The target was a Rieske domain-containing protein from Bradymonadales: MAGPVVDAVRFVDVAGVDEVVEGEGKIVFVGARRLALFRDGEDVHCIENRCPHAGGFLGLGRVEGCQVRCPRHDWAFDFTTGDCLSDPRYDVRRYPVRVEGGRVLVGVAE

The starting antibody Fv, with heavy and light chains each numbered sequentially, was: VH: EVQLVESGGGLVQPGGSLRLSCAASGFTLDREEIHWVRQAPGKGLEWVGLIKPLPEGTIYDPKFQDRATISADNSKNTAYLQMNSLRAEDTAVYYCARDYEDLLGYWGQGTLVTVSS VL: DIQMTQSPSSLSASVGDRVTITCRASRDIFNFLNWYQQKPGKAPKVLIYYANRLLEGVPSRFSGSGSGTDYTLTISSLQPEDFATYYCLQDYDSPYTFGQGTKVEIK

The two are predicted to dock like this:
């Protein structure tokens, strides 16, 4: 018997890895869905783009280390964990990322 | 099949209140945003606000913020728009729409609210 | 709030005509602009998102263009089923705002 059933995830090519620059976010699309990519050394992380507080775009936010600050009210999010550092009730969703052949792939539910 | 069905419209006197319902089927509200949009007869579309489920939060157009409340009951898979202090200019068809993948692609048929003495 | 100015308010055209509708935003919306079609008595239907991305199933005669504050919907060869009112919507910043609409009538 194979292991437990898991949700199907499809990986979508959204950017070249060199397009994700240390110190700034990049907004990417899977269909119409907006996601935000952030670089941490060799790793690329993906979170939902819209800040849960007032809808500012995290991909346009100010990046410091592993944190991004929403441009509307300066709420801080750790993009490696999805944690909202300003109010722990408002964590953001993370999406799986693979880097293959110089491309960034983001996993979404089928 | 994804469906949204609005209800609760009708005739209301100025100063009155209504609670509109948006019953969802084919998906669960606990993971999706619902938006409310209205359209006065013969006029254009006007965004009222939204509810997001996790974390639960609401955002309103400021012109409605003092008298509109958007809520959801996940056990009934239904979103609500409460409107208070209604005026003649609030006469409109009220739509609910599902924000799926950051796009308002699924709309109900609308429910008419008429504010008249 | 971001104001959306849509023009023209209405137009009449013949089947086969090229139709152009414009929206101007009061400030940069970074291509976060969608185009909707609404037929009488029906809810709006999305045609284009992110200024120029055609939703699957929408006929290729529809196209979007523009950037910054100026955006355009084009119907390259108007068909009888394209009689409708068209709206732009910015979804860059809350509150989301629609243009006032353009009614397209067939001559």
């Amino acid at each position: 018997m194979a292991g437990p059933v898991v949700d199907a995830v499809r990986f979508v090519d959204v950017a070249g890895v060199d397009e994700v620059v240390e110190g700034e976010g990049k907004i990417v699309f899977v269909g119409a869905r907006r996601l935000a990519l952030f670089r941490d050394g060799e790793d690329v992380h993906c979170i939902e783009n819209r800040c849960p507080h007032a809808g500012g775009f995290l991909g346009l936010g100010r990046v410091e280390g592993c944190q991004v600050r929403c441009p509307r009210h300066d709420w801080a999010f750790d993009f490696t964990t999805g944690d909202c550092l300003s109010d722990p009730r408002y964590d953001v969703r993370r999406y799986p990322v693979r880097v293959e052949g110089g491309r960034v792939l983001v996993g979404v539910a089928e | 099949e994804v469906q949204l069905v609005e209800s609760g419209g009708g005739l209301v006197q100025p100063g009155g209140s209504l609670r509109l319902s948006c019953a969802a089927s084919g998906f669960t509200l606990d993971r999706e945003e619902i938006h409310w949009v209205r359209q006065a007869p013969g006029k254009g579309l006007e965004w009222v606000g939204l509810i997001k489920p996790l974390p639960e939060g609401t955002i309103y157009d400021p012109k409605f913020q003092d008298r509109a409340t958007i809520s959801a009951d996940n056990s009934k898979n239904t979103a609500y728009l409460q409107m208070n202090s209604l005026r003649a200019e609030d006469t409109a068809v009220y739509y609910c729409a599902r924000d799926y993948e950051d796009l308002l692609g699924y709309w109900g048929q609308g429910t008419l609210v008429t504010v008249s003495s | 709030d971001i104001q959306m100015t849509q023009s023209p308010s209405s137009l009449s055209a013949s089947v086969g005509d090229r139709v152009t509708i414009t929206c101007r935003a009061s400030r940069d919306i970074f291509n976060f602009l969608n185009w909707y079609q609404q037929k009488p008595g029906k809810a709006p239907k999305v045609l284009i998102y992110y200024a120029n991305r055609l939703l699957e199933g929408v006929p290729s005669r529809f196209s979007g263009s523009g950037s910054g504050t100026d955006y355009t919907l084009t119907i390259s060869s108007l068909q009888p089923e394209d009689f409708a009112t068209y709206y732009c919507l910015q979804d860059y910043d809350s509150p989301y705002t629609f243009g006032q609409g353009t009614k397209v009538e067939i001559k």

Every structure and every effect on binding here was a computed prediction, and none was measured.

Introduced into the starting design, our first reference, methionine in place of light Tyr50 produced a predicted loss in binding. The tyrosine, in CDR-L2, had rested against target Phe29, and with methionine the complex could not be modelled reliably. Perhaps a flexible chain was a poor substitute for one ring meeting another.

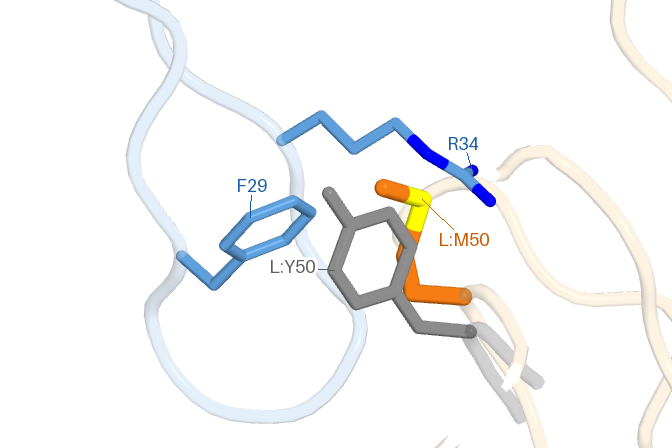
Methionine in place of light Tyr50 near target Phe29 and Arg34, with the old side chain gray, the new one orange and the target blue. Each close-up shows one of several predicted models, with close polar atoms joined by dashes; the discussion ignores those that don't recur across predictions.

Arginine in place of heavy Lys52, with glutamate in place of heavy Asp102, made the binder far inferior to the reference in predicted binding. Lys52 had only grazed target Pro52, whereas Asp102, in CDR-H3, had lain against target Arg33 and Arg34 and hydrogen-bonded to the latter's backbone. No dependable pose emerged. Both swaps preserved charge, so size or shape probably mattered.

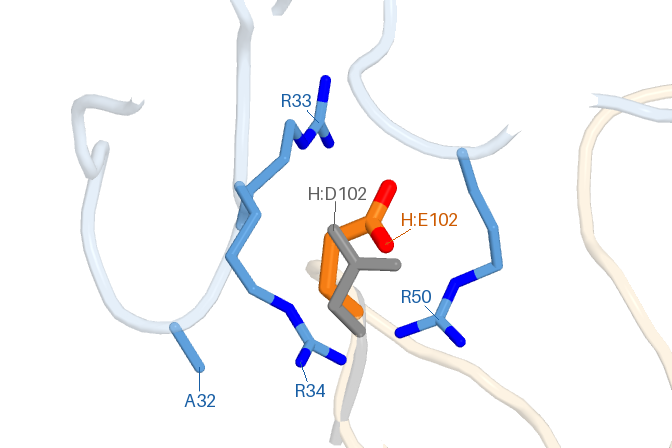
Glutamate in place of heavy Asp102, near target Arg33, Arg34 and Arg50.

With isoleucine in place of light Tyr92 and glutamine in place of light Tyr96, both in CDR-L3, recognition was predicted to improve greatly. Isoleucine kept the contact with target Phe57, while glutamine gave up the tyrosine's packing and hydrogen bond with target Arg50. Nearby hydrogen bonds to target Arg34 and Arg72 also disappeared. These contacts did not explain the gain, but the variant became the reference.

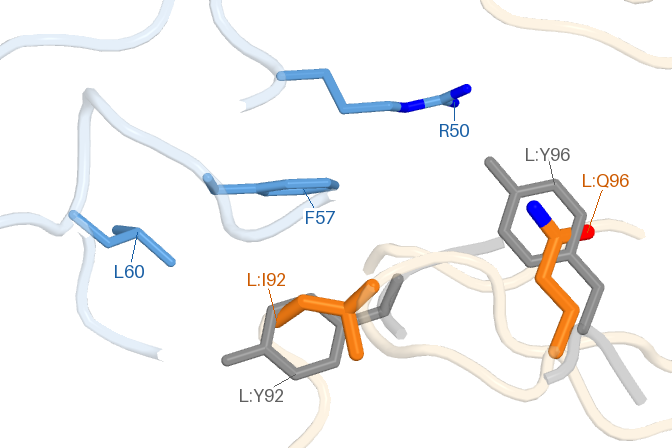
Isoleucine and glutamine in place of light Tyr92 and Tyr96, with target Arg50, Phe57 and Leu60.

The variant with valine in place of light Tyr50 and tryptophan in place of light Ile92 was modelled as a much weaker binder. Valine still met target Phe29, and tryptophan reached target Leu60 as well as Phe57. Elsewhere, though, the losses included the salt bridge from heavy Asp102 to target Arg34 and the contact of light Phe32 with target Ile27. Reshaping this hydrophobic patch may have unsettled its neighbours.

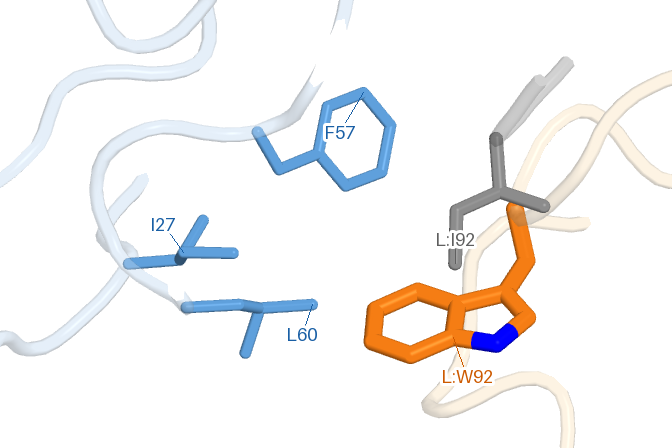
Tryptophan in place of light Ile92, beside target Ile27, Phe57 and Leu60.

Once leucine stood in place of light Phe32, the binder's predicted hold loosened sharply. This CDR-L1 ring had touched target Ile27, Arg34 and Phe57, and without it the binder's placement became uncertain. Leucine is also hydrophobic, which suggested that the site needed the particular shape of phenylalanine.

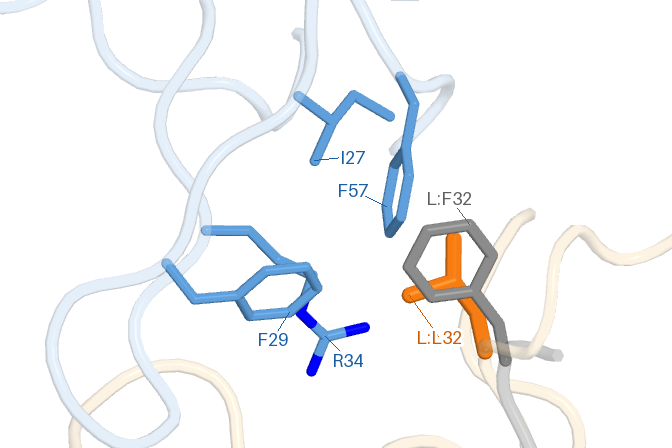
Leucine in place of light Phe32, among target Ile27, Phe29, Arg34 and Phe57.

Introduced together, tyrosine in place of heavy Pro55 and serine in place of light Arg53 produced a computed loss in binding. The CDR-H2 proline had leaned on target Tyr90; tyrosine instead met target Asp91 and hydrogen-bonded to its backbone. In CDR-L2, serine lost the arginine's contact with target Phe29, probably for lack of reach. Either swap could have been responsible.

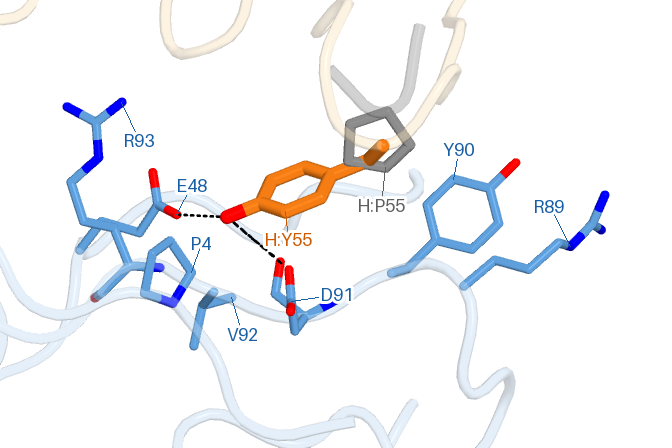
Tyrosine in place of heavy Pro55, near target Arg89, Tyr90 and Asp91.

In predicted binding, phenylalanine in place of heavy Glu33 and serine in place of light Asp93 left the binder far below the reference. The acids had formed salt bridges with target Arg50 and Arg72, respectively. Phenylalanine still lay against Arg50, but serine hardly reached Arg72. New contacts with target Tyr90 and Ala32 did not compensate, and the cost could not be assigned to either swap alone.

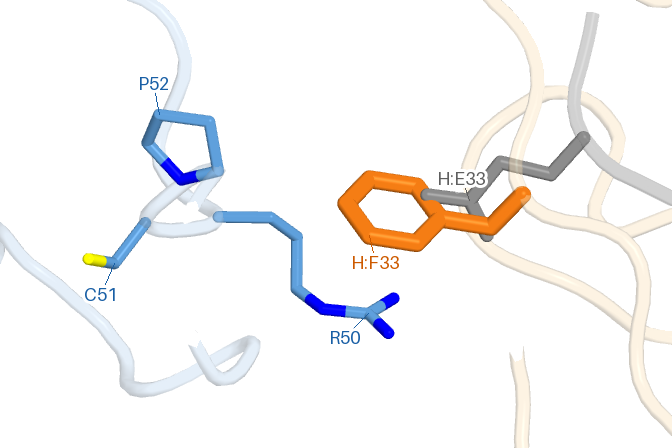
Phenylalanine in place of heavy Glu33, beside target Arg50, Cys51 and Pro52.

With serine in place of light Tyr49 and asparagine in place of light Asp93, recognition was expected to deteriorate badly. The framework tyrosine had covered target Ala32, and the aspartate had paired with target Arg72. The variant had no trustworthy pose, plausibly because it shed a broad ring and a complementary charge at once.

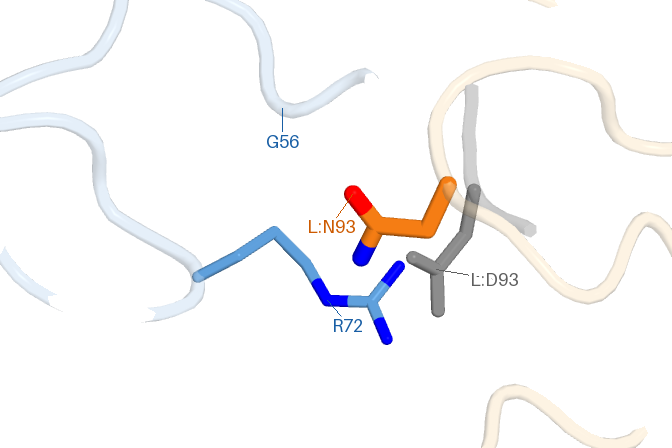
Asparagine in place of light Asp93, near target Gly56 and Arg72.

The variant with tryptophan in place of light Asp91 was a far weaker binder in the prediction. This CDR-L3 aspartate had made a salt bridge with target Arg34. Tryptophan removed the charge and added considerable bulk, either of which might explain why the binder could no longer be placed with confidence.

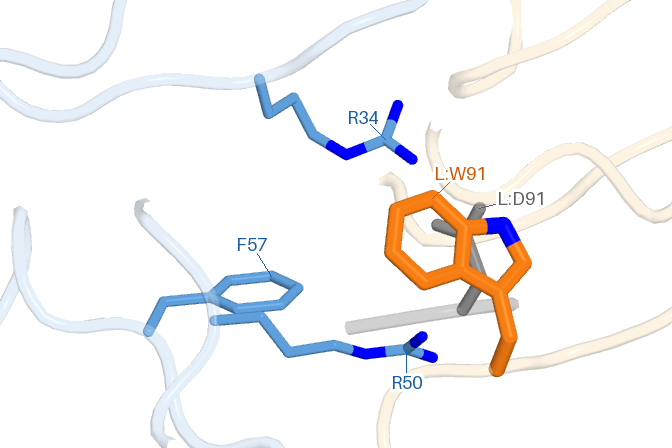
Tryptophan in place of light Asp91, with target Arg34, Arg50 and Phe57.

When lysine was present in place of light Arg53, the modelled hold loosened. Arginine had lain against target Phe29, while lysine found no lasting partner. Positive charge was apparently not enough; arginine's flat guanidinium group may have suited the aromatic ring better.

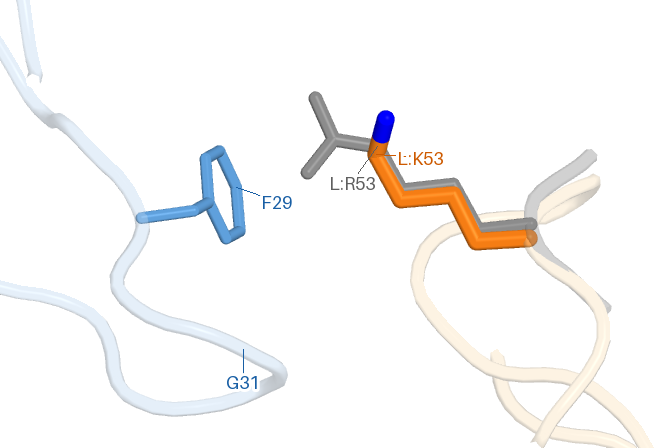
Lysine in place of light Arg53, near target Phe29 and Gly31.

Brought into the reference, phenylalanine in place of heavy Ile59 and leucine in place of light Tyr50 produced a large predicted loss. The old residues had contacted target Ala54 and Phe29, respectively, and the new complex was too uncertain to read. The result fitted a preference for tyrosine at light 50, although the heavy swap may have contributed.

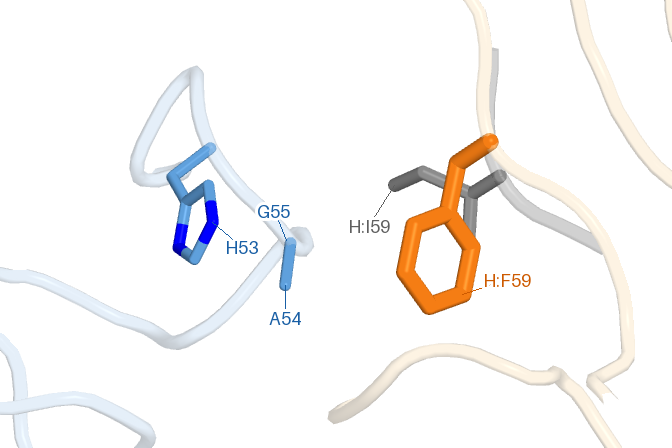
Phenylalanine in place of heavy Ile59, beside target His53, Ala54 and Gly55.

In terms of computed binding, tryptophan in place of heavy Glu33 made the binder superior to the reference. This CDR-H1 position traded a salt bridge with target Arg50 for packing across target Arg50, Pro52, Ala54 and Gly55. The backbone of heavy Glu56 also gained a hydrogen bond to target Tyr90, while CDR-H3 lost some contacts with target Arg33 and Arg34.

Covering the loop with a broad indole apparently outweighed those losses. The glutamate was thus dispensable, hinting that the earlier phenylalanine variant had suffered from its smaller ring or from losing light Asp93. Tryptophan was carried forward in the new reference.

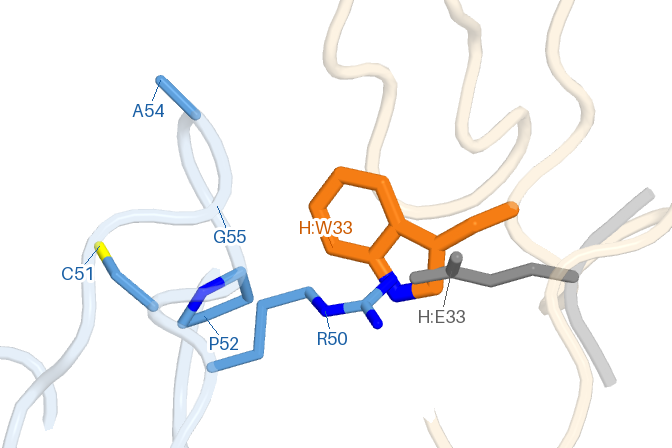
Tryptophan in place of heavy Glu33, with target Arg50, Pro52, Ala54 and Gly55.

With asparagine in place of heavy Gly57 and leucine in place of light Arg53, predicted recognition deteriorated. Glycine had merely brushed target His53, whereas asparagine settled against it and hydrogen-bonded to its backbone. But leucine did not keep the contact with target Phe29, and heavy Pro55 parted from target Arg89. An added hydrogen bond was no guarantee of a better variant.

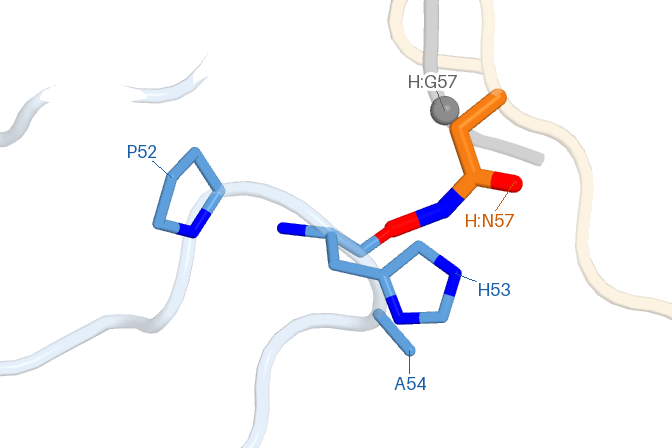
Asparagine in place of heavy Gly57, near target Pro52, His53 and Ala54.

The variant with aspartate in place of heavy Pro55 and valine in place of light Tyr49 was computed to bind much more weakly. Proline had rested on target Arg89 and Tyr90; aspartate scarcely reached Tyr90. Tyrosine had covered target Gly31 and Ala32 and hydrogen-bonded to the glycine's backbone; valine only skimmed target Arg34. The whole binder shifted, perhaps for want of these supports, and a new salt bridge from heavy Arg31 to target Glu48 did not rescue it.

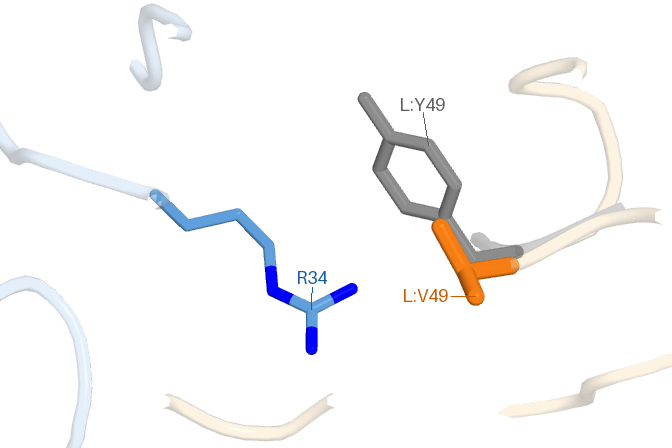
Valine in place of light Tyr49 near target Arg34, with the old binder laid onto the new pose.

Given tyrosine in place of light Phe32 and isoleucine in place of light Tyr50, the predicted hold slackened greatly. The new tyrosine kept target Arg34 and Phe57 but exchanged Ile27 for Phe29, which isoleucine also touched. Light Tyr49 lost its hydrogen bond to target Gly31, and contacts with target Leu60 and Arg89 went too. Merely touching Phe29 seemed insufficient, though the swaps were not separated.

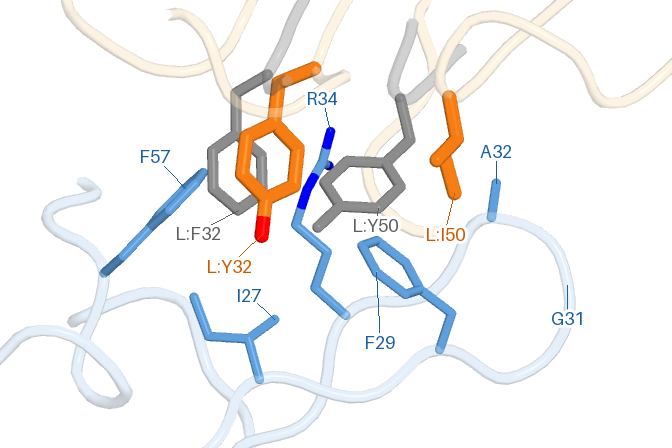
Tyrosine and isoleucine in place of light Phe32 and Tyr50, with target Ile27, Phe29, Arg34 and Phe57.

Introduced alone, threonine in place of light Tyr49 produced a steep loss in modelled binding. The packing on target Gly31 and Ala32 vanished along with the hydrogen bond, leaving a faint touch on target Arg34. Threonine has a hydroxyl too, but presumably could not deliver it so far. A framework residue could evidently matter as much as a loop.

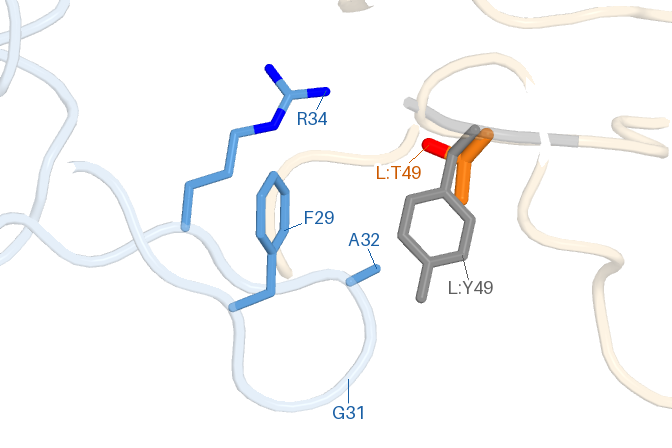
Threonine in place of light Tyr49, near target Gly31, Ala32 and Arg34.

Threonine in place of heavy Ile59, with asparagine in place of heavy Asp99, left predicted binding about on par with the reference. Threonine replaced packing on target Ala54 with a hydrogen bond to its backbone, while asparagine gave up a salt bridge to target Arg50. Heavy Glu101 lost its bridge to target Arg33 but engaged Ala32, and heavy Trp33 reached target Cys51. Gains and losses may have cancelled, and the reference stayed.

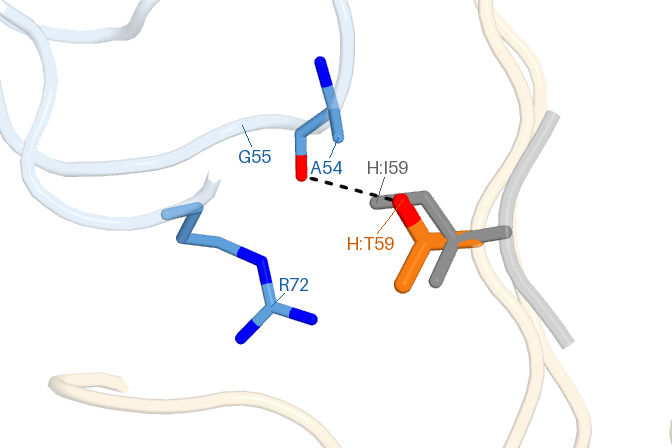
Threonine in place of heavy Ile59, with target Ala54, Gly55 and Arg72.

With histidine in place of heavy Leu54 and methionine in place of heavy Ile59, both in CDR-H2, recognition was predicted to improve. Neither residue at heavy 54 touched the target consistently. Isoleucine had met target Ala54, whereas the longer, flexible methionine lay against target Arg72. That contact offered a plausible explanation, although an indirect effect of histidine remained possible. Both swaps were kept.

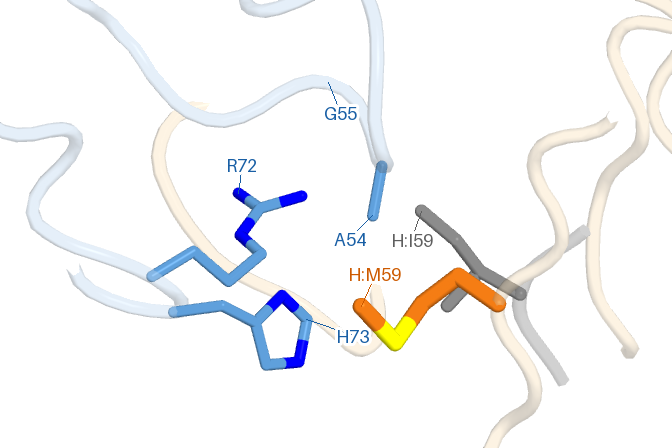
Methionine in place of heavy Ile59, near target Ala54, Arg72 and His73.

That variant was the best of the series, ranking far above the start with a confidently predicted interface. It carried heavy Trp33, His54 and Met59 together with light Ile92 and Gln96.

Its sequence was: VH: EVQLVESGGGLVQPGGSLRLSCAASGFTLDREWIHWVRQAPGKGLEWVGLIKPHPEGTMYDPKFQDRATISADNSKNTAYLQMNSLRAEDTAVYYCARDYEDLLGYWGQGTLVTVSS VL: DIQMTQSPSSLSASVGDRVTITCRASRDIFNFLNWYQQKPGKAPKVLIYYANRLLEGVPSRFSGSGSGTDYTLTISSLQPEDFATYYCLQDIDSPQTFGQGTKVEIK

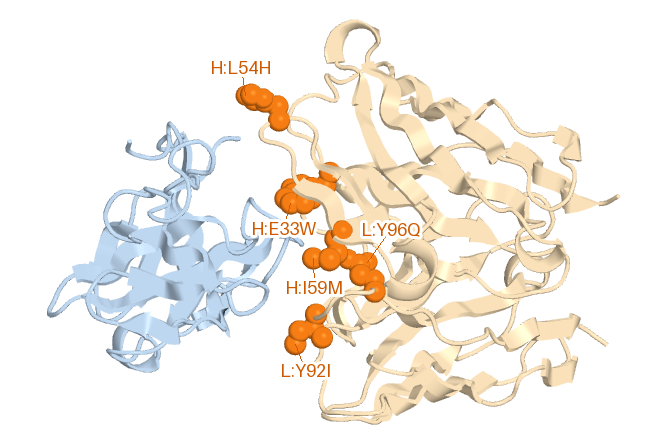
The whole final complex, with the target pale blue, the binder pale orange and side chains that differ from the start as orange spheres.

So what did this target want? On the light chain, the predictions favored aromatic rings: Phe32 against target Ile27, Arg34 and Phe57, Tyr49 over target Gly31 and Ala32, and Tyr50 against target Phe29, with light Arg53 alongside. They favored a small acid at light 91 for target Arg34 and, less certainly, an acid at light 93. Light Ile92 and Gln96 were favored as a pair.

On the heavy chain, they favored tryptophan at 33 across the target loop from Arg50 to Gly55, and methionine at 59 accompanied by histidine at 54. The best design also kept heavy Pro55 against target Arg89 and Tyr90, and the CDR-H3 acids facing target Arg33 and Arg50, although heavy Asp99 appeared replaceable in one pairing.

The swaps to avoid, by these predictions, were those that stripped the rings from light 32, 49 or 50, or put a bulky neutral residue at light 91. Even keeping the charge, as with lysine at light 53, was no safeguard when the shape changed.